A histidine, the second of two in a row, sits in a loop at one end of the binding site on this Vibrio protein, a CobQ/CobB/MinD/ParA nucleotide binding domain-containing protein. From there the site runs past a leucine and an asparagine into a lysine-rich stretch. The starting design was a helical minibinder of 68 residues.

Target sequence: MTIHVALISGKGGSNKSTLCKCLHKTLRQNDINVWGDDNDPQQHFMNYLNKNAIEPNQKDVMIYDTLGAWTSVNRDFIKALQNHQHVIIIPVGESDDGCNDEYLEAIKMLERIKELDGVFNVYVLYSSLHHAAKRPTKDDETFNKLGAKVINTFIPRLNKYKYQKILKDKKLNEVLKEVGVL

Starting binder: MSLEELKKKSKEFLEEIKDDSPELELSDIRIDMVDFFEDIKGDEDLSKEDSKKLWLFIEKKYKEYFLN

Predicted starting complex, target first:
């Protein structure tokens, strides 16, 4: 039975794609048959897959690099996840950068998912944070009220993630365990 | 955190890179090491003296783990 893992962000760009690549590599290092799909026009995740992997016949996990635009196509995709074993991960960068753009986009996306009136398994993942002992917790109640669980592990901004130079990475394995994929 | 606890944390950080990221280029390791140090220095509000001691310890471990 396939687990569908959708990474959804209102901002396009390399952080979401970087997480998709890292999660793919980590799942492969756990001998999981994993593939993916990429709905971003830049195709960074699909280009990575085509260069670095072979599509397996049997897929235990499917990873989706999902553009956050609120189109009928994207809404239908998200609605269809209810019919499958799934996880939605919404990545968020640090909220103290003065702009809060990633936080605001995450809130909008959570509100939109909630308005679909479905049963979704939704998580927030703090990523691209400066190296700290603990993730931020000030927004946990807000995320929880919007139907999301906050992953306790965060992914710091490090070149090992940017370049997928990882070998059985402790933080990425813990993220996958926290969301029930491992 | 005490200086000794920060040295331990810094050692663990470099060990994690050594063990979990063996293909990472030395220049990228150095960038991550500097970023880690600056984050700790800011978070812990280290004195100038303690910052210098911590950096010297980190640089010694970097040389030990990656340059030999």
């Amino acid at each position: 039975m396939t687990i569908h893992v959708a990474l959804i962000s209102g901002k396009g760009g390399s952080n979401k794609s970087t997480l998709c690549k890292c999660l793919h590599k980590t799942l492969r290092q756990n001998d999981i048959n994993v593939w993916g799909d990429d709905n971003d026009p830049q195709q960074h995740f699909m280009n990575y897959l085509n260069k670095n992997a072979i599509e397996p016949n049997q897929k235990d996990v499917m990873i989706y690099d999902t553009l956050g635009a609120w189109t009928s196509v994207n809404r239908d995709f998200i609605k269809a996840l209810q019919n499958h074993q799934h996880v939605i991960i919404i990545p968020v960068g640090e909220s103290d950068d003065g702009c809060n753009d990633e936080y605001l986009e995450a809130i909008k996306m959570l509100e939109r998912i909630k308005e679909l009136d479905g049963v979704f398994n939704v998580y927030v993942l703090y990523s691209s944070l400066h190296h700290a002992a603990k993730r931020p917790t000030k927004d946990d109640e807000t995320f929880n009220k919007l139907g999301a669980k906050v992953i306790n592990t965060f992914i710091p901004r490090l070149n090992k993630y940017k370049y997928q130079k990882i070998l059985k990475d402790k933080k990425l394995n813990e993220v996958l365990k926290e969301v029930g994929v491992l | 955190m005490s200086l000794e606890e920060l040295k331990k944390k810094s050692k663990e950080f470099l060990e994690e890179i050594k063990d979990d990221s063996p293909e990472l280029e030395l220049s990228d390791i150095r960038i991550d090491m500097v970023d880690f140090f600056e984050d700790i220095k800011g978070d812990e509000d280290l004195s100038k003296e303690d910052s210098k001691k911590l950096w010297l310890f980190i640089e010694k471990k970097y040389k030990e783990y990656f340059l030999n």

All structures and effects on binding described here were computed by structure prediction, and none was measured. Each design was made from the running best, and its mutations were kept only if it improved on it. Residues numbered 130 and above are the target's; the others are the binder's unless stated.

The first design was Ser21Arg+Asp43Tyr. Ser21, in the loop between the first two helices, lay against Lys160 and hydrogen-bonded to the Lys165 backbone, while Asp43 in helix 2 hydrogen-bonded to His130. Against the target, this form was predicted to perform worse than the starting design. No reliable pose emerged. An arginine among lysines may have been repelled, but the tyrosine could equally have been responsible.

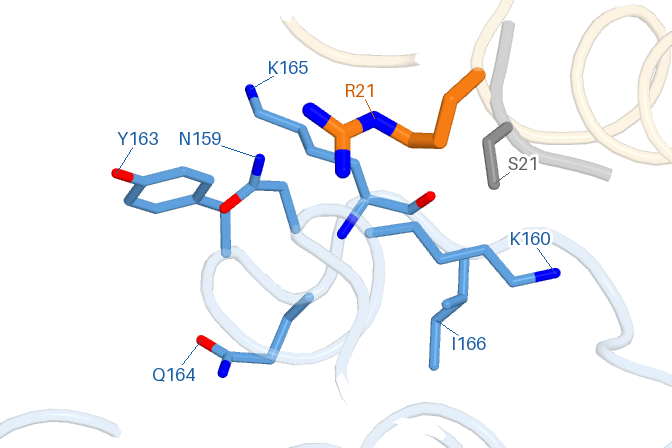
Ser21Arg laid onto the earlier pose near the target's Lys160 and Lys165, with the old side chain gray, the new one orange and target residues blue. Here and below, any dashes link polar atoms that lie close in one sampled model; the description keeps to bonds found in a majority of the models.

Pro22Leu changed a loop residue that rested on Leu167. The variant was predicted to bind more tightly and became the running best. Leu22 made a backbone-to-backbone hydrogen bond with Lys165, probably because leucine has the amide hydrogen that proline lacks. Ser21 lost its hold on Lys160 and Lys165, while Glu16 gained salt bridges to Lys160 and Lys171.

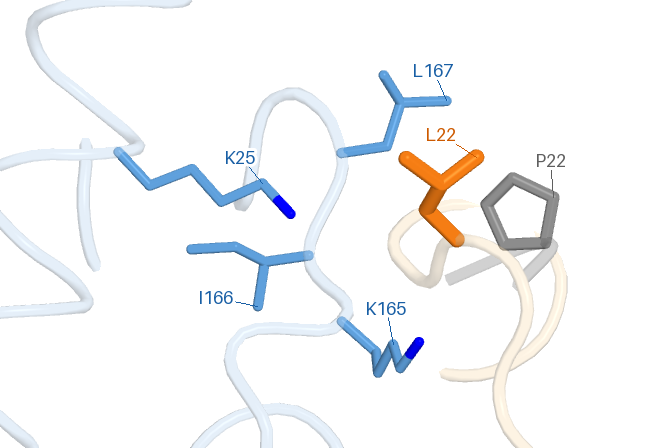
Pro22Leu beside the target's Lys165, Ile166 and Leu167.

Next came Glu16Arg+Ile31Leu+Asp32Glu. Besides its salt bridges, Glu16 in helix 1 hydrogen-bonded to His131. In helix 2, Ile31 grazed Asn159, and Asp32 packed against Leu158 and Asn159, hydrogen-bonding to the asparagine's backbone and side chain. Bearing these substitutions, the binder was expected to bind far less strongly. It had no dependable pose. Reversing a charge beside lysines and lengthening a closely fitted aspartate were both plausible causes.

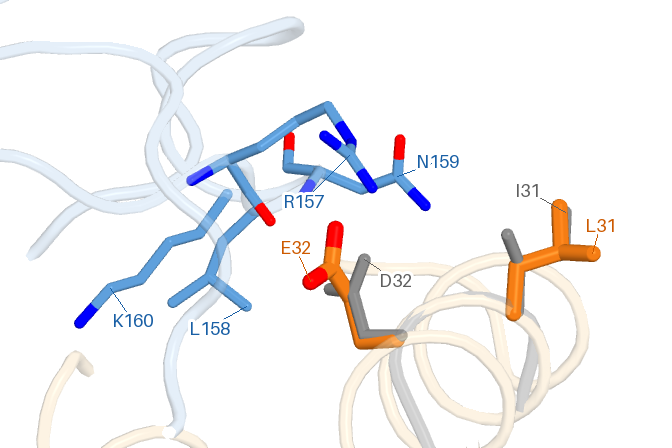
Asp32Glu and Ile31Leu laid onto the earlier pose, near the target's Leu158 and Asn159.

Glu16Val+Asp43Asn removed the same glutamate, along with an aspartate that now only brushed Ala132 and Ala133. The computed verdict was unfavorable. Val16 made just a backbone hydrogen bond to Lys160, and Asn43 found no stable partner. Losing the salt bridges seemed the likelier cost, though the pair was not separated.

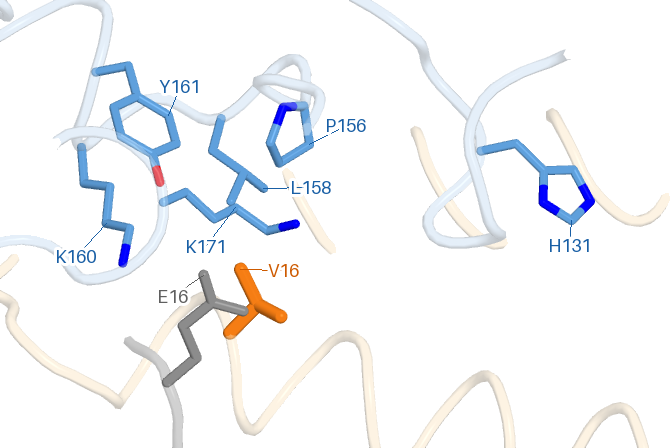
Glu16Val among the target's His131, Lys160 and Lys171.

Phe13Ala cut back a helix 1 side chain that sat against His131 and Leu158. This form was predicted to perform far worse than the running best. The prediction could no longer place the binder with confidence, suggesting that this patch needed more nonpolar surface than a methyl group offers.

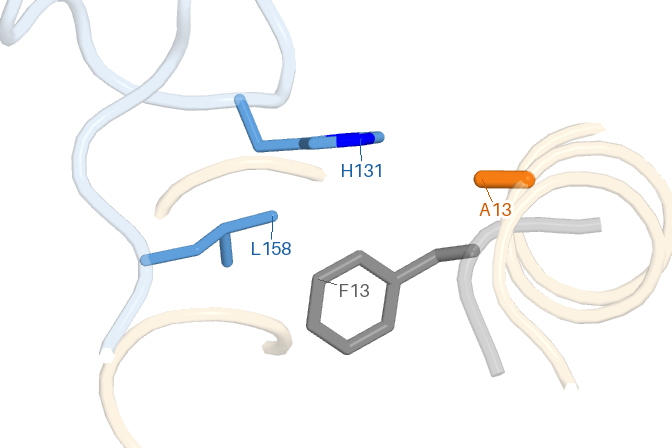
Phe13Ala laid onto the earlier pose, facing the target's His131 and Leu158.

Ile31Ser put a small polar residue where isoleucine had skimmed Asn159. The variant was modelled as binding more tightly and was carried forward. Ser31 touched Asn159 just as lightly, and Glu16 now packed against Lys171. The contacts did not really explain the gain.

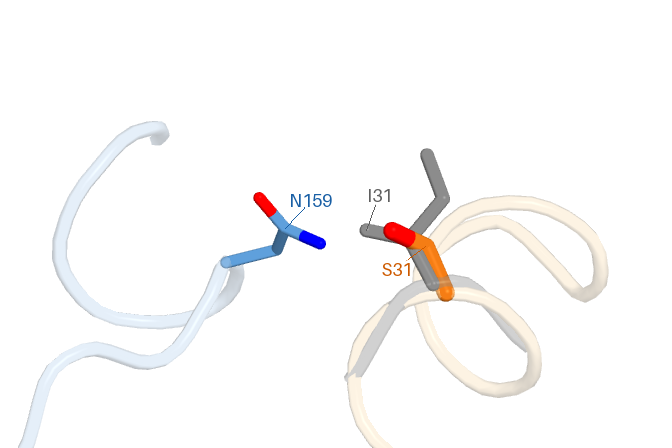
Ile31Ser next to the target's Asn159.

Ser21Ala removed the hydroxyl from a loop residue in glancing contact with Lys160, Lys165, Ile166 and Leu167. With this substitution, the binder was expected to bind less strongly. Ala21 settled against Lys160, and Leu22 against Ile166 and Leu167, but Asp20 lost its salt bridge to Lys170 and Asp28 left Tyr163. Perhaps the serine helped set the loop's shape.

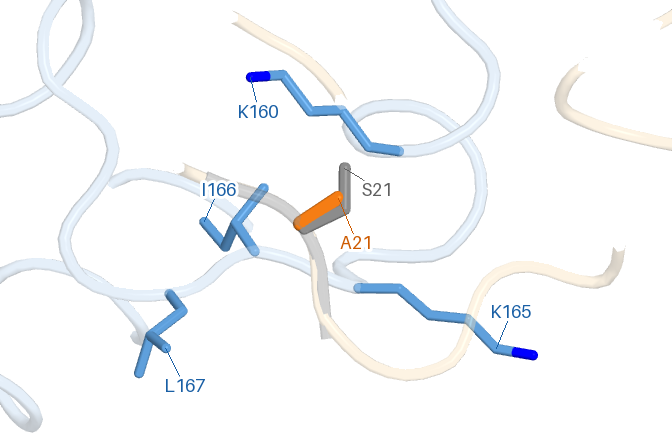
Ser21Ala with the target's Lys160, Lys165, Ile166 and Leu167.

In Asp19Glu+Leu22Pro+Asp28Glu, the outgoing Asp19 of helix 1 lightly touched Leu167 and Lys170, and Leu22 held the Lys165 backbone. Asp28 in helix 2 lay against Asn159 and Tyr163, with a backbone hydrogen bond to the former. The predicted effect was unfavorable. Glu28 kept those contacts and added a salt bridge to Lys165, while Glu19 only brushed Leu167. Pro22 gave up the backbone bond, which I suspect outweighed the new charge pair.

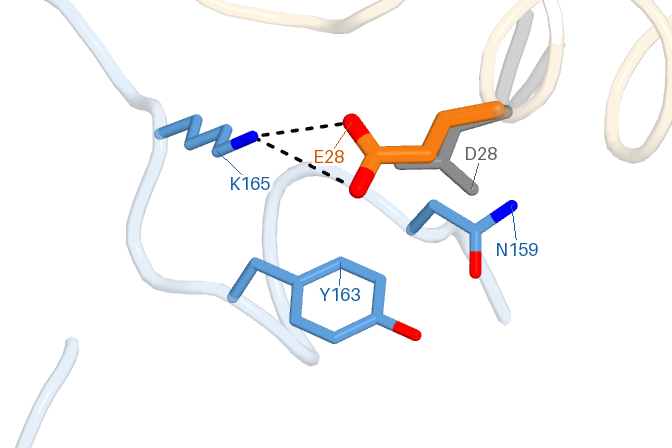
Asp28Glu near the target's Asn159, Tyr163 and Lys165.

Ile17Asp introduced a charge in helix 1, where isoleucine made marginal contact with Leu158. Against the target, this form was computed to perform far worse than the running best. No credible pose remained. A carboxylate beside that leucine would probably be costly to bury, and it may also have disturbed the binder's own packing.

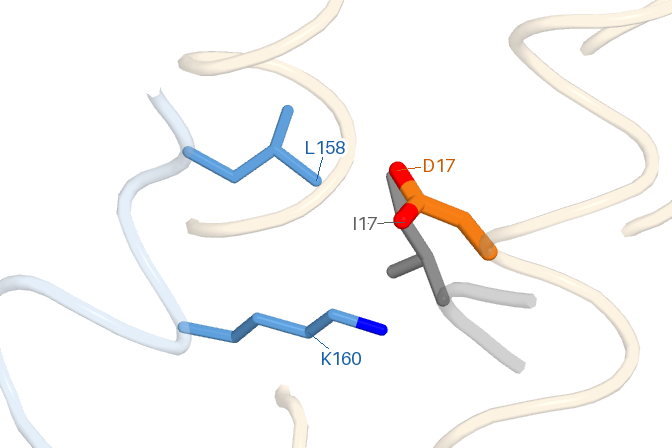
Ile17Asp near the target's Leu158 and Lys160.

Phe13Leu+Leu22Ile+Asp43Gln altered the residue on His131 and Leu158, the one bonded to the Lys165 backbone, and an aspartate by then without a steady partner. The variant was predicted to bind more tightly and took over as the running best. Leu13 kept both contacts, so an aromatic ring was evidently dispensable. Ile22 retained the backbone bond while packing against Lys165 and Leu167, and the longer Gln43 reached His130 with a hydrogen bond. Any of the three might have contributed.

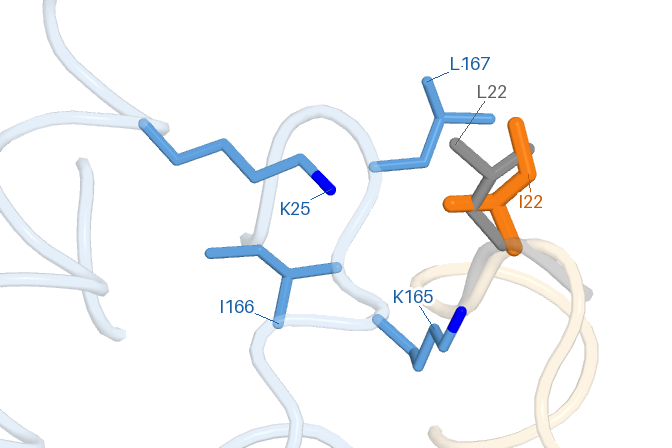
Leu22Ile alongside the target's Lys165, Ile166 and Leu167.

Leu13Met+Ile40Val revisited the position against His131 and Leu158 and shortened a helix 2 residue that grazed Ala132. Bearing both substitutions, the binder was expected to bind more strongly, and both were kept. Met13 touched the same partners, Val40 brushed His130, and Glu16 traded its Lys160 salt bridge for a backbone hydrogen bond. Flexible methionine may have fitted the patch better, but the contacts gave no clear reason.

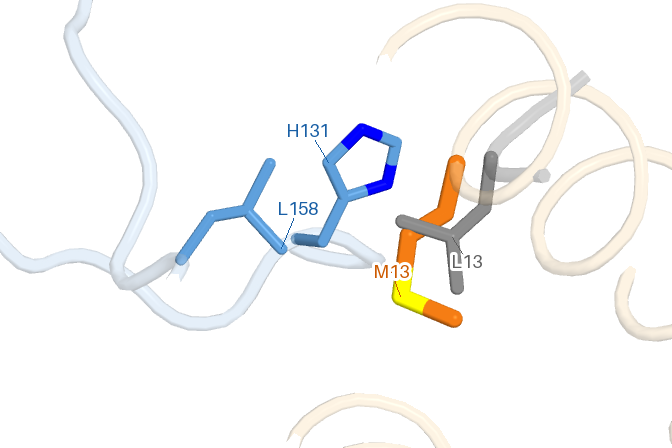
Leu13Met against the target's His131 and Leu158.

Ile22Pro replaced a residue that now packed along Lys165, Ile166 and Leu167 as well as bonding to the Lys165 backbone. The computed effect was strongly unfavorable. Pro22 kept only Leu167, and although Ser21 regained a bond to the Lys165 backbone, Ile17 came away from Leu158 and Asp20 lost its Lys170 salt bridge. This single mutation reinforced the case for a free backbone amide here.

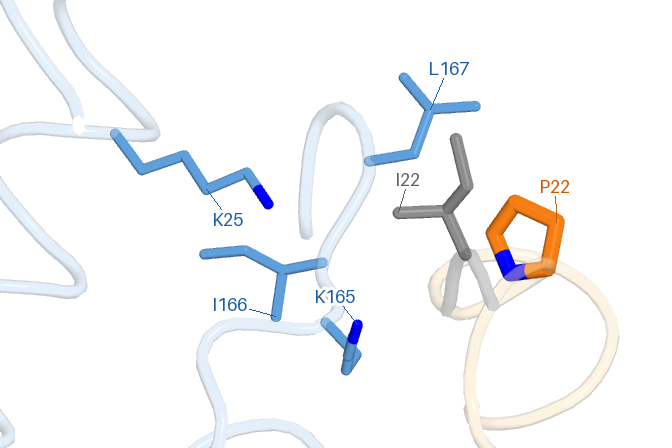
Ile22Pro beside the target's Lys165, Ile166 and Leu167.

Then came Asp20Thr+Leu24Phe+Val40Thr. Asp20, at the end of helix 1, paired backbones with Leu167 and made both a hydrogen bond and a salt bridge with Lys170, despite lying against the like-charged Asp169. Leu24 in the loop nestled against Asn159, Lys160 and Lys165, and Val40 brushed His130. This form was predicted to perform far worse than the running best. Thr20 kept the Leu167 bond and gained one to Lys160 but lost Lys170. Phe24, perhaps too bulky, merely grazed Lys165. A hydrogen bond from Thr40 to His130 apparently could not compensate.

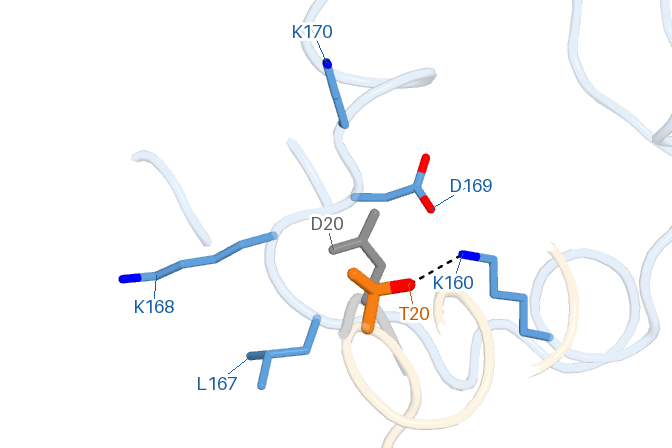
Asp20Thr near the target's Lys160, Leu167, Asp169 and Lys170.

Asp35Asn neutralized a helix 2 residue with no lasting target contact. The variant was modelled as binding about as tightly as the running best, and was not kept. Asn35 had no partner either, so the charge here probably mattered little.

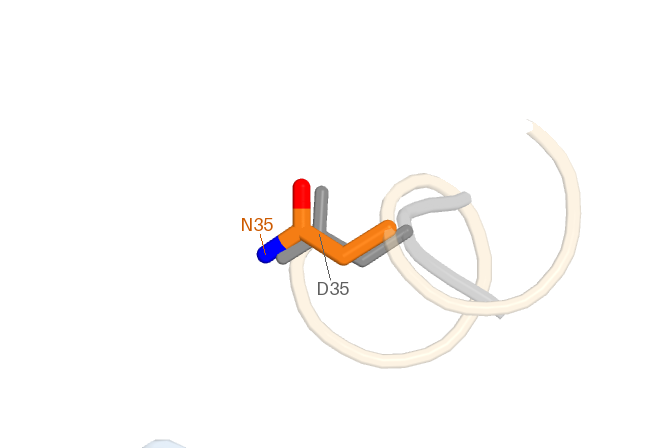
Asp35Asn, with no target residue close enough to be drawn.

Asp28Glu+Asp35Asn+Glu44Tyr lengthened the aspartate on Asn159 and Tyr163 and changed two helix 2 residues that made no consistent contact. With these substitutions, the binder was expected to bind more strongly, and it became the running best. Glu28 again reached Lys165, this time with the backbone bond from position 22 intact, and Tyr44 packed against His130. Phe36 also gained contact with His131. Since Asp35Asn alone had been neutral, the salt bridge and the new ring were the likelier contributors, in unknown proportion.

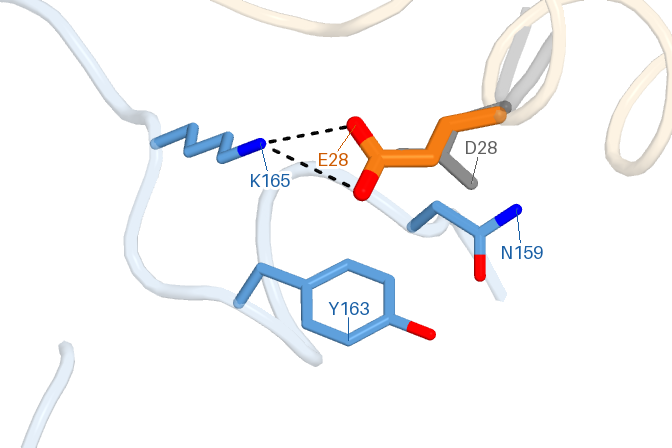
Asp28Glu with the target's Asn159, Tyr163 and Lys165.

Asp19Glu+Gln43Tyr changed a residue that skimmed Leu167 and another that hydrogen-bonded to His130. The predicted effect was unfavorable. Glu19 formed a salt bridge to Lys170, but Tyr43 made no steady contact. Losing the His130 bond may have cost more than the bridge supplied, although each mutation had also appeared in an earlier unfavorable combination.

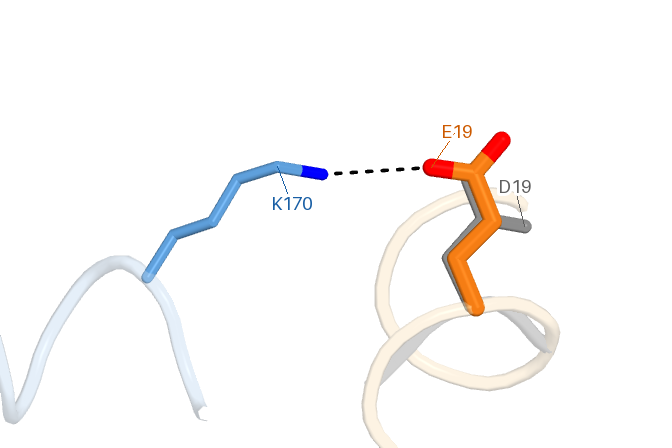
Asp19Glu near the target's Lys170.

In Ile17Leu+Gly42Lys+Ser51Leu, only Ile17 had a regular target partner, Leu158; Gly42 in helix 2 and Ser51 in helix 3 had none. Against the target, this form was computed to perform far worse than the running best. Its pose could not be trusted. Position 17 may be sensitive to shape as well as charge, but the other mutations could have upset the fold.

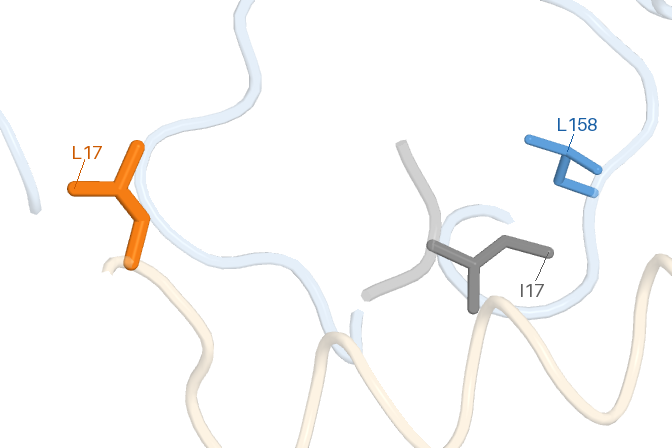
Ile17Leu laid onto the earlier pose beside the target's Leu158.

The best design overall was therefore the one completed by Asp28Glu+Asp35Asn+Glu44Tyr. Relative to the start, it carried Phe13Met+Pro22Ile+Asp28Glu+Ile31Ser+Asp35Asn+Ile40Val+Asp43Gln+Glu44Tyr. Its interface was modelled with confidence, and its predicted binding was far better than that of the starting design.

Final binder: MSLEELKKKSKEMLEEIKDDSIELELSEIRSDMVNFFEDVKGQYDLSKEDSKKLWLFIEKKYKEYFLN

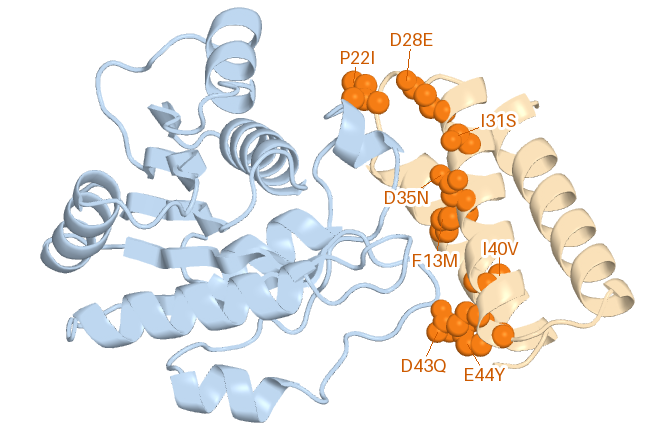
The final complex, with the target pale blue, the binder pale orange and side chains that differ from the start as orange spheres.

For this target, the predictions favored nonpolar cover over His131 and Leu158, with a sizeable side chain at binder position 13 (methionine in the best design) and isoleucine at 17. In the loop, they favored serine at 21 and an aliphatic residue at 22, able to pair its backbone with Lys165 and lean on Leu167. Single mutations supported these preferences.

The remaining evidence came from combinations. Acidic side chains suited the lysines, with Glu16 facing Lys171, Asp20 near Lys170 and Glu28 reaching Lys165. Leu24 and Asp32 fitted around Asn159, while His130 took a hydrogen bond from Gln43 and packing from Tyr44.

The predictions argued most clearly against alanine at 13, aspartate at 17 and proline at 22, and less sharply against alanine at 21. More tentatively, they disfavored arginine facing the lysines, a bulky ring at 24 and tyrosine at 43. An added salt bridge did not reliably help when backbone pairing or an established hydrogen bond was lost in the same design.